# Designing a minibinder for a TLDc domain-containing protein

The target is a TLDc domain-containing protein from Euteleostomi.

Target sequence: MGGMDCNTSTLTVIRDNCGQVFGAFCPTTLRISMSYYGTGHTFLFSFSPQLQVYEWKFSNSFFVKGSPDYLAFGGGGGLFGLWLDDGLIRGQSQRCDTFDNDVLSSSDDFLINDLEVWAIS

Starting binder: QREKTLRELLDLFEEIAEVDSDDEEAKAEIAKKIAEILAGLSDEELDEFREMKKQNIGVKIKFFRRRRKRRLFDLVQ

A model of the two together, with the target as the first chain:
């Protein structure tokens, strides 16, 4: 399995159907896990057209969750900072405890127009 | 002007790839610079960058566009 790159960082960049650009940086490899993983150097960002970075607020350790049904960054109180469905068609962004982020996308629910994952190893 | 921006992006990807695997703070700082450039690129500029990157060694880049049907499983494999 290609999981031998356990320290492969990923930068995920999304453009929704309204043209808003946003994403997440994860210092560790994305994987399917029933538990949260990642580290406090995980961050969310949005671009309009200045980059706004949302870093760890030390509130919890809910950095990344890669379920078979979704990929999420940031958590707490039943909310996700950035949530992507398994088809990579739809997503959600809400304020979460981990990053105390603004909604990253044009609205709470969004359609993914472009998605890029840049893996760095 | 465009070539200069894309060269800067290549340099950043080379820089982040050379950071110690344990130095996540340094990786995150460089990633912010990369994100700012990437977020501002047009589709044409992104295509050009991908061609430039094919000529580089030491940085593995995976790219997925929604225009082709993709699944979450493709991201984590």
């Amino acid at each position: 399995m290609g999981g031998m790159d356990c320290n492969t960082s990923t930068l995920t960049v999304i453009r929704d159907n309204c043209g808003q650009v946003f994403g997440a940086f994860c210092p560790t490899t994305l994987r399917i896990s029933m538990s949260y993983y990642g580290t406090g150097h995980t961050f969310l960002f949005s671009f309009s057209p200045q980059l706004q970075v949302y870093e760890w607020k030390f509130s919890n350790s809910f950095f990344v969750k890669g379920s078979p049904d979704y990929l999420a960054f940031g958590g707490g109180g039943g909310l996700f900072g950035l949530w992507l469905d398994d088809g990579l068609i739809r997503g959600q962004s809400q304020r979460c405890d981990t990053f105390d982020n603004d909604v990253l996308s044009s609205s709470d629910d969004f359609l993914i127009n472009d998605l890029e994952v840049w893996a760095i190893s | 002007q465009r070539e200069k921006t894309l060269r800067e992006l290549l340099d950043l990807f080379e820089e982040i790839a050379e950071v110690d695997s344990d130095d996540e703070e340094a990786k995150a700082e460089i990633a912010k610079k990369i994100a700012e450039i990437l977020a501002g690129l047009s589709d044409e500029e992104l295509d050009e960058f991908r061609e430039m990157k094919k000529q580089n060694i030491g940085v593995k880049i995976k790219f997925f566009r929604r225009r082709r049907k993709r699944r979450l499983f493709d991201l984590v494999q």

All structures and outcomes here are computed predictions, not laboratory measurements.

## Round 1

Binder Ala39 touches target Val21 and Phe47, Lys62 grazes target Trp118, Arg66 hydrogen-bonds to target Ile112, and Leu75 meets target Val117. How does A39M/K62Q/R66Q/L75A compare with the starting design?

It scores far below the start, which remains the baseline. The pose shifts, and although Met39 gains target Phe45 and Leu51, Ala75 makes no lasting contact. That lost packing may contribute.

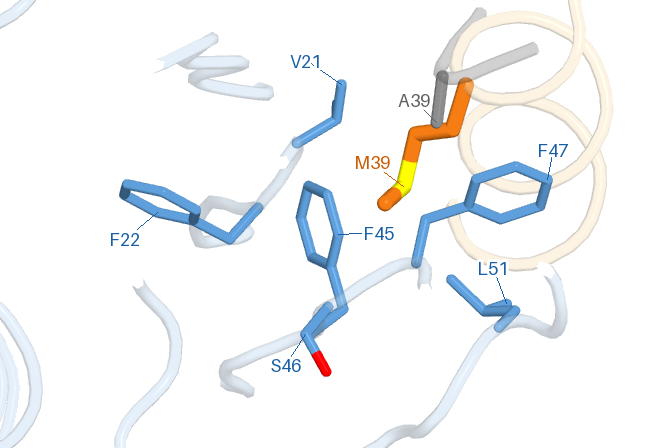
A39M near target Val21, Phe45, Phe47 and Leu51, with the old side chain gray, the new orange and target residues blue. Each close-up shows one of several predicted models, with close polar atoms joined by dashes; the text goes by what most predictions agree on, which may be fewer bonds.

## Round 2

Glu29, in binder helix 2, lies near the like-charged target Glu55. What does E29R do?

The variant comes out far behind in the prediction. Arg29 finds no steady partner, and binder Ile34 and Ala35 leave target Leu11. Unseating this helix apparently outweighs new backbone bonds along the binder's strand.

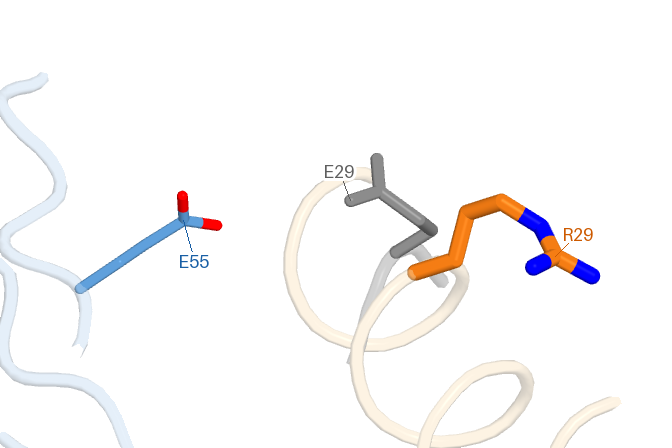
E29R beside target Glu55.

## Round 3

Binder Ser21 touches target Asn7, Leu38 rests on target Trp118, Asp43 pairs with target Arg15, and Lys62 makes only glancing contact. What follows from S21F/L38H/D43Q/K62M?

A much weaker binder is expected, and it cannot be placed reliably. Polar histidine in a hydrophobic patch is one possible cause.

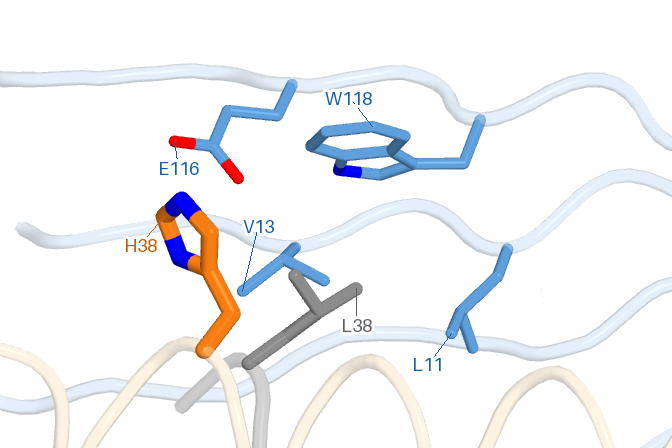
L38H, overlaid on the earlier pose, near target Leu11, Val13 and Trp118.

## Round 4

Binder Gly40 brushes target Phe47, while Leu75, in helix 4, covers target Val117. How does G40R/L75G fare?

It scores below the baseline. Arg40 now leans on target Phe47, but Gly75 loses its hold. Glycine removes a hydrophobic side chain and tends to loosen helices, making it the likelier culprit.

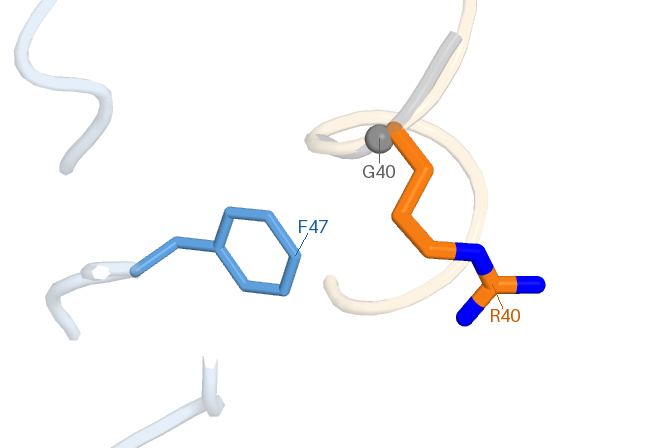
G40R beside target Phe47.

## Round 5

Binder Glu25 meets target His41, Ala31 faces target Phe25 and Phe43, Glu36 touches target Leu51, and Leu75 covers target Val117. Where does E25Q/A31K/E36R/L75Y land?

It lands far behind in the prediction, with no dependable pose. A long, charged lysine may not fit where alanine meets two aromatic rings, though no edit is isolated.

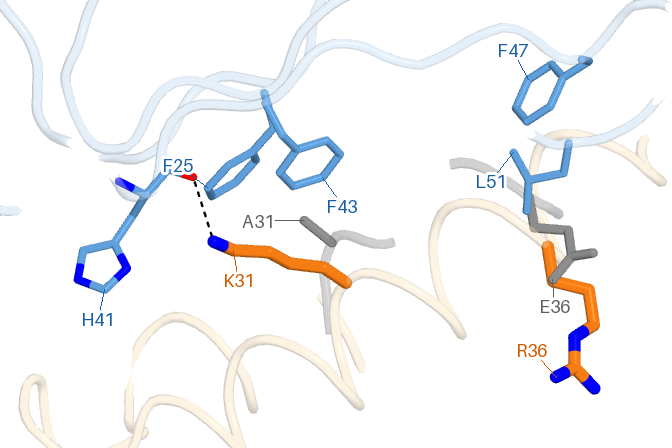
A31K/E36R near target Phe25, Phe43 and Leu51.

## Round 6

Lys60, on the binder's strand, skims target Ala119, Ile120 and Ser121. Does K60R matter?

The prediction is about level, so Lys60 stays. Arg60 also makes little contact, and new hydrogen bonds farther along the binder bring no evident benefit.

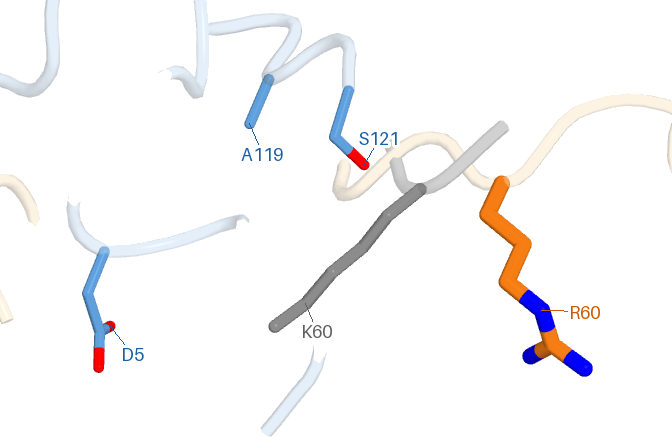
K60R near target Ala119 and Ser121.

## Round 7

Binder Glu25 touches target His41, Ala39 meets target Val21 and Phe47, Lys62 grazes target Ala119, and Arg66 bonds to target Ile112. What comes of E25H/A39F/K62S/R66Y?

The result scores far below the baseline. Ser62 and Tyr66 form backbone bonds to target Ala119 and Leu115, but His25 disengages, Phe39 loses target Phe47, and binder Asp43 loses its salt bridge. Poorer seating of helix 2 may be responsible.

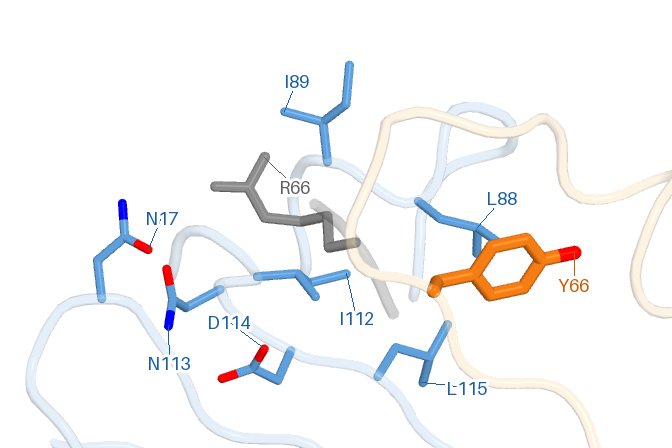
R66Y near target Leu88, Ile112 and Leu115.

## Round 8

Binder Glu25 lies against target His41. What happens when E25D shortens it but keeps the charge?

This is expected to be a much weaker binder. Asp25 hydrogen-bonds to the histidine, but binder Glu24 loses packing with target Pro27 and Thr39, as does Ala28 with target Phe25. The shorter reach may pull the helix out of place.

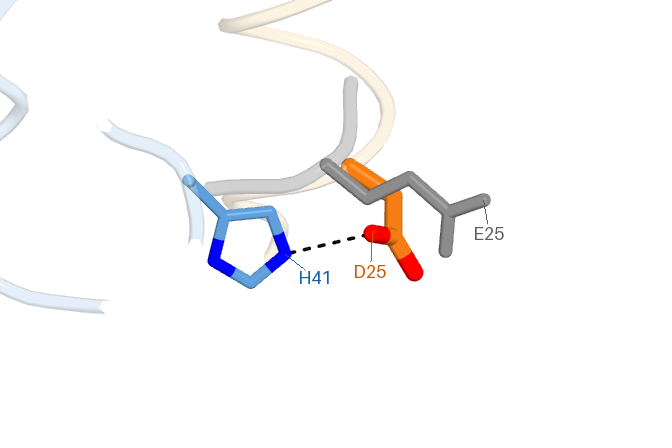
E25D beside target His41.

## Round 9

Binder Glu24 hydrogen-bonds to target Thr39, and Leu72 nestles against target Tyr70, Leu71 and Asp86. How does E24P/L72I perform?

It falls far behind in the prediction, and its placement is uncertain. Proline and beta-branched isoleucine could each disturb a helix.

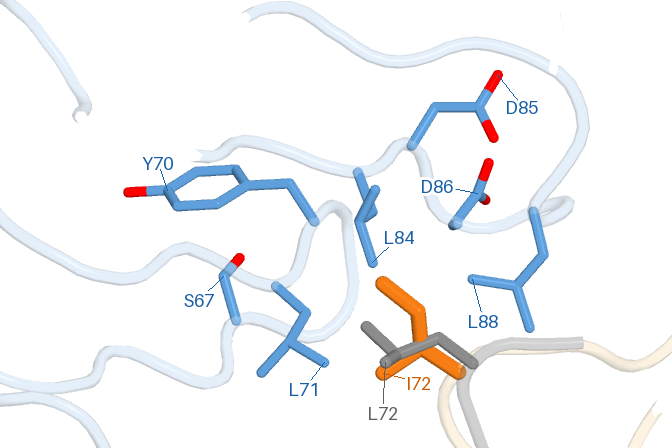
L72I near target Tyr70, Leu71 and Asp86.

## Round 10

Binder Glu24 bonds to target Thr39, Ala28 meets target Phe25 and Phe43, Arg70 skims target Leu88, and Gln77 has no steady partner. What does E24Q/A28M/R70Q/Q77E change?

It scores about even with the baseline and is not kept. Gln24 adds a hydrogen bond to target His41, while Met28 trades target Phe25 for that histidine. These effects may be small or may cancel.

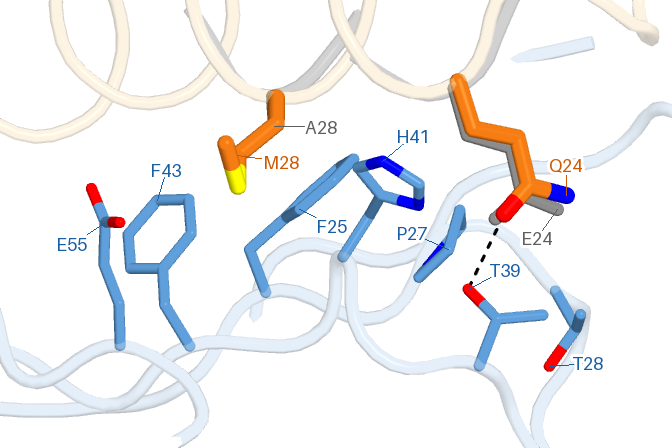
E24Q/A28M near target Phe25, Thr39, His41 and Phe43.

## Round 11

Leu46, in binder helix 3, grazes target Glu116 and Trp118, while Val76, in helix 4, meets target Leu30, Arg31 and Ile32. What about L46V/V76L?

The pair comes out ahead in the prediction and joins the baseline. Val46 settles against target Glu116 and Trp118, Leu76 also reaches target Gly66, and binder Leu38 gains target Val13. Closer packing at either edited site could explain the gain.

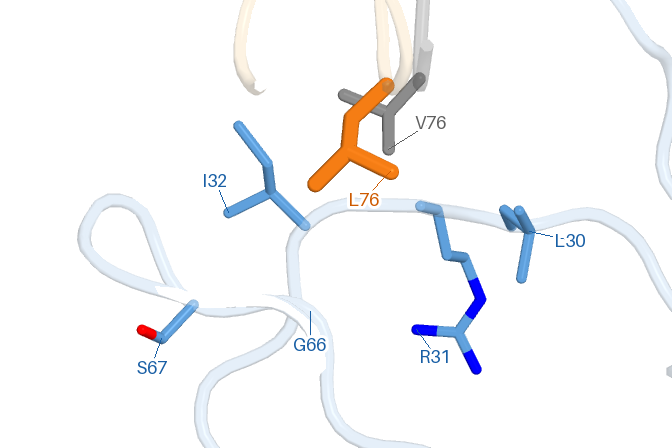
V76L near target Leu30, Arg31, Ile32 and Gly66.

## Round 12

Binder Ala31 faces target Phe25 and Phe43, and loop residue Arg70 brushes target Gly87 and Leu88. How does A31V/R70E compare?

It scores far below the baseline, without a reliable pose. Even valine may crowd position 31, although the charge reversal at 70 could also be responsible.

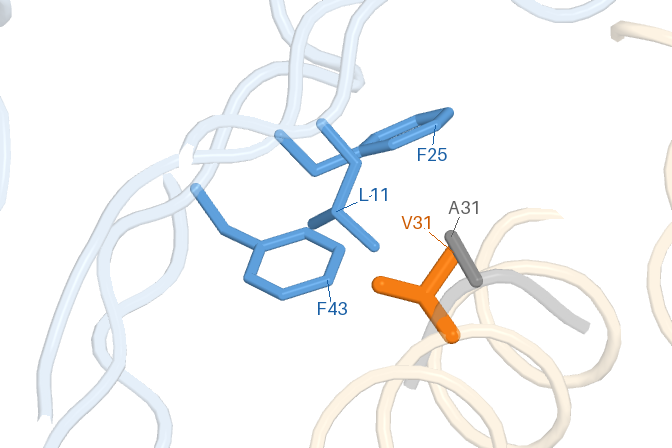
A31V near target Leu11, Phe25 and Phe43.

## Round 13

Binder Ala17 skims target Ile120, Asp43 sits near target Asp114 and Glu116, and strand residues Ile61 and Phe63 touch target Trp118. What does A17Q/D43N/I61V/F63V yield?

A stronger binder is expected, and all four edits carry forward. Asn43 hydrogen-bonds to target Asp114, both valines keep target Trp118, and Val61 adds target Ile120. Relief of charge repulsion is plausible, but no single edit can take the credit.

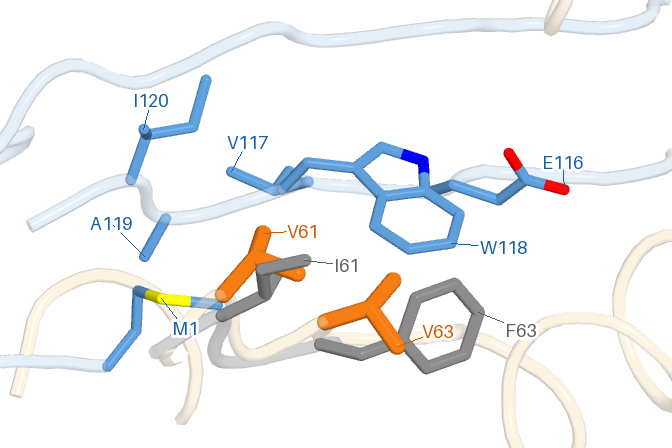
I61V/F63V near target Glu116, Trp118 and Ile120.

## Round 14

Binder Leu72 contacts target Tyr70, Leu71, Asp86 and Leu88. What is the effect of L72F?

The prediction hardly moves, and leucine stays. In a shifted pose, Phe72 meets target Leu30 and Leu71 and keeps the backbone bond to target Asp86. The site seems to accommodate the ring by rearranging.

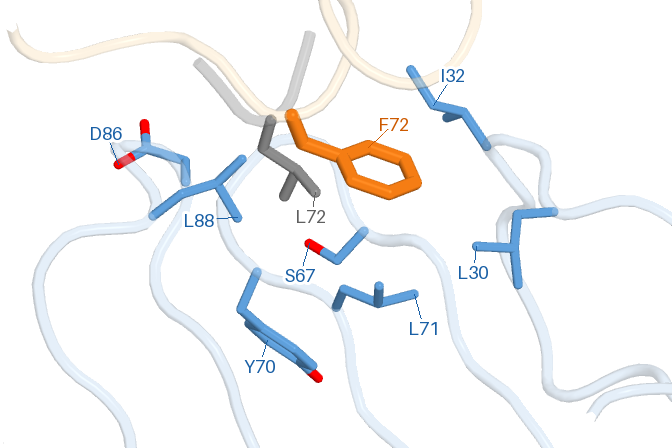
L72F near target Leu30, Tyr70, Leu71 and Asp86.

## Round 15

The binder's terminal Gln77 now brushes the target's N-terminus and Ile32. Does Q77S make a difference?

It roughly ties with the baseline and is set aside. Ser77 forms a backbone bond to target Gly2, probably worth little between flexible chain ends.

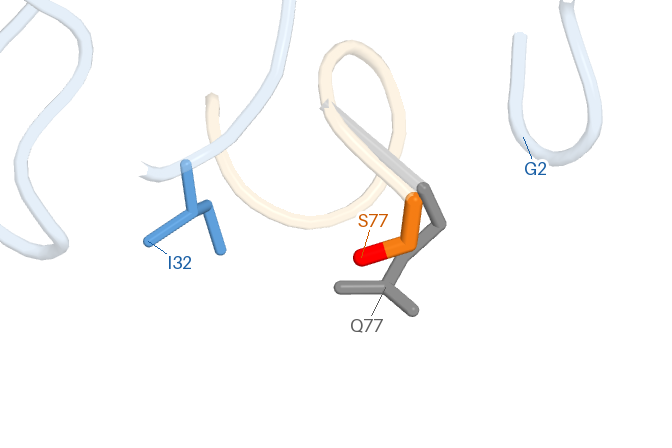
Q77S near target Gly2 and Ile32.

## Round 16

Binder Gln17 skims target Ile120, Glu29 neighbors target Glu55, Ala31 faces target Phe25 and Phe43, and Phe64 touches target Leu88, Leu115 and Val117. How does Q17M/E29R/A31L/F64D fare?

Predicted binding is much weaker, with no trustworthy pose. E29R has already lost on its own, and crowding at 31 or a charge among hydrophobic neighbors at 64 may add to the damage.

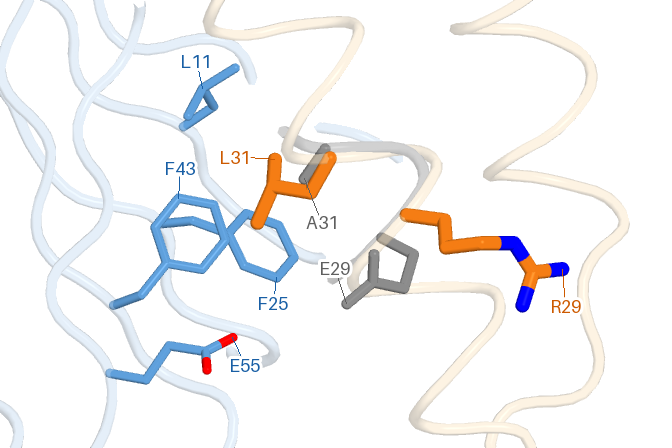
E29R/A31L, overlaid on the earlier pose, near target Phe25, Phe43 and Glu55.

## Round 17

Binder Phe64 rests on target Leu88, Leu115 and Val117, with a backbone bond to that valine. What does adding a hydroxyl through F64Y do?

The variant scores above the baseline and replaces it. Tyr64 touches target Leu115 and bonds to its backbone, while binder Gly58 and Lys60 pair with target Ser121 and Ala119. Tyrosine may favor this shifted strand alignment, though similar pairing appears in round 14 without a gain.

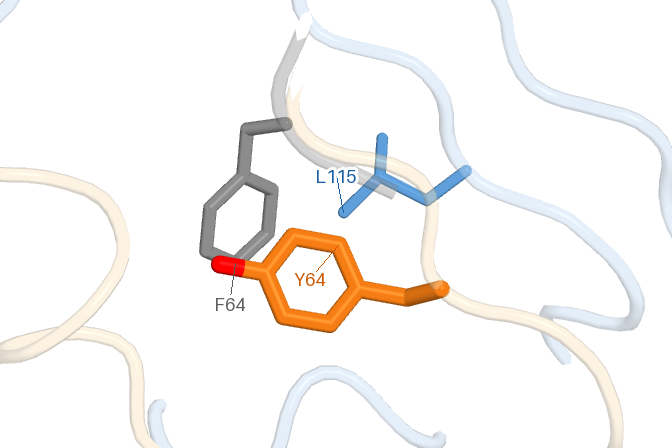
F64Y beside target Leu115, with the old binder overlaid on the new pose.

## Round 18

Binder Leu75 spans target Leu88 and Val117. What happens with L75I?

It comes out behind in the prediction, so leucine stays. Ile75 keeps only target Val117, and the strand slips back toward its earlier pairing. Leucine's branching seems to suit this spot better.

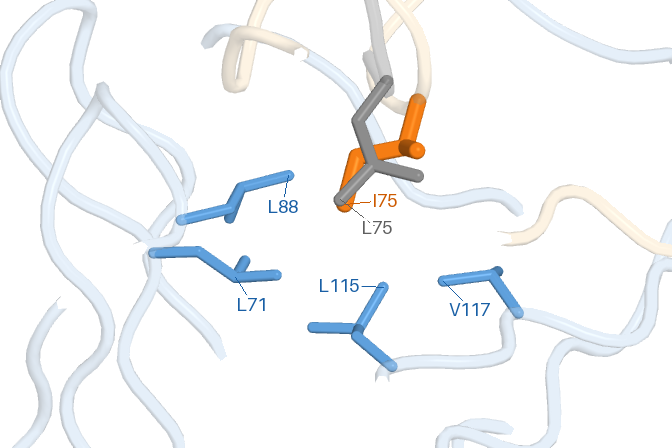
L75I near target Leu88 and Val117.

## What the predictions favor

The best design, from round 17, carries A17Q/D43N/L46V/I61V/F63V/F64Y/V76L and scores far above the start.

Final binder: QREKTLRELLDLFEEIQEVDSDDEEAKAEIAKKIAEILAGLSNEEVDEFREMKKQNIGVKVKVYRRRRKRRLFDLLQ

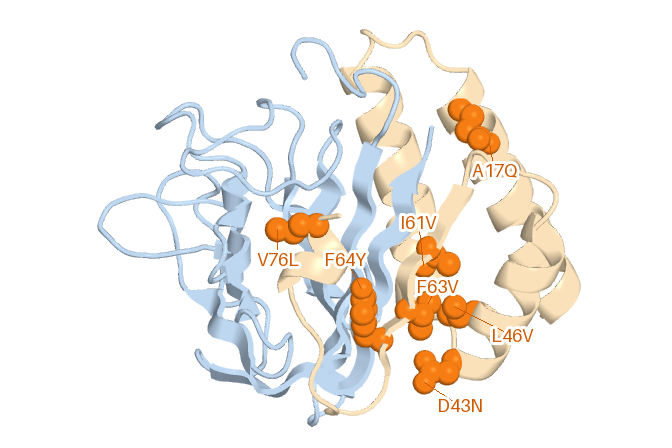
The final complex, with the target pale blue, the binder pale orange and side chains that differ from the start as orange spheres.

The predictions favor hydrophobic cover for target Trp118 and Ile120, supplied by binder Phe13, Ile16, Leu38, Phe49, Val59 and Val61. Alongside it, the binder's strand pairs with the target backbone from Leu115 to Ser121, with tyrosine preferred over phenylalanine at binder position 64.

Binder helix 2 presents small alanines at 31, 35 and 39 to the target's phenylalanines, with a hydrogen-bonding side chain at 24 and glutamate at 25. Helix 4 does well with leucines at 72, 75 and 76, though 72 tolerates phenylalanine. Near the target's acidic Asp114 and Glu116, neutral Asn43 and compact Val46 in the binder appear suitable, although neither is tested alone.

The predictions argue against shortening binder Glu25 or placing arginine at 29, however attractive that charge looks. Every variant that replaces binder Leu75 or enlarges Ala31 also falls behind, though the edits at 31 always come with others.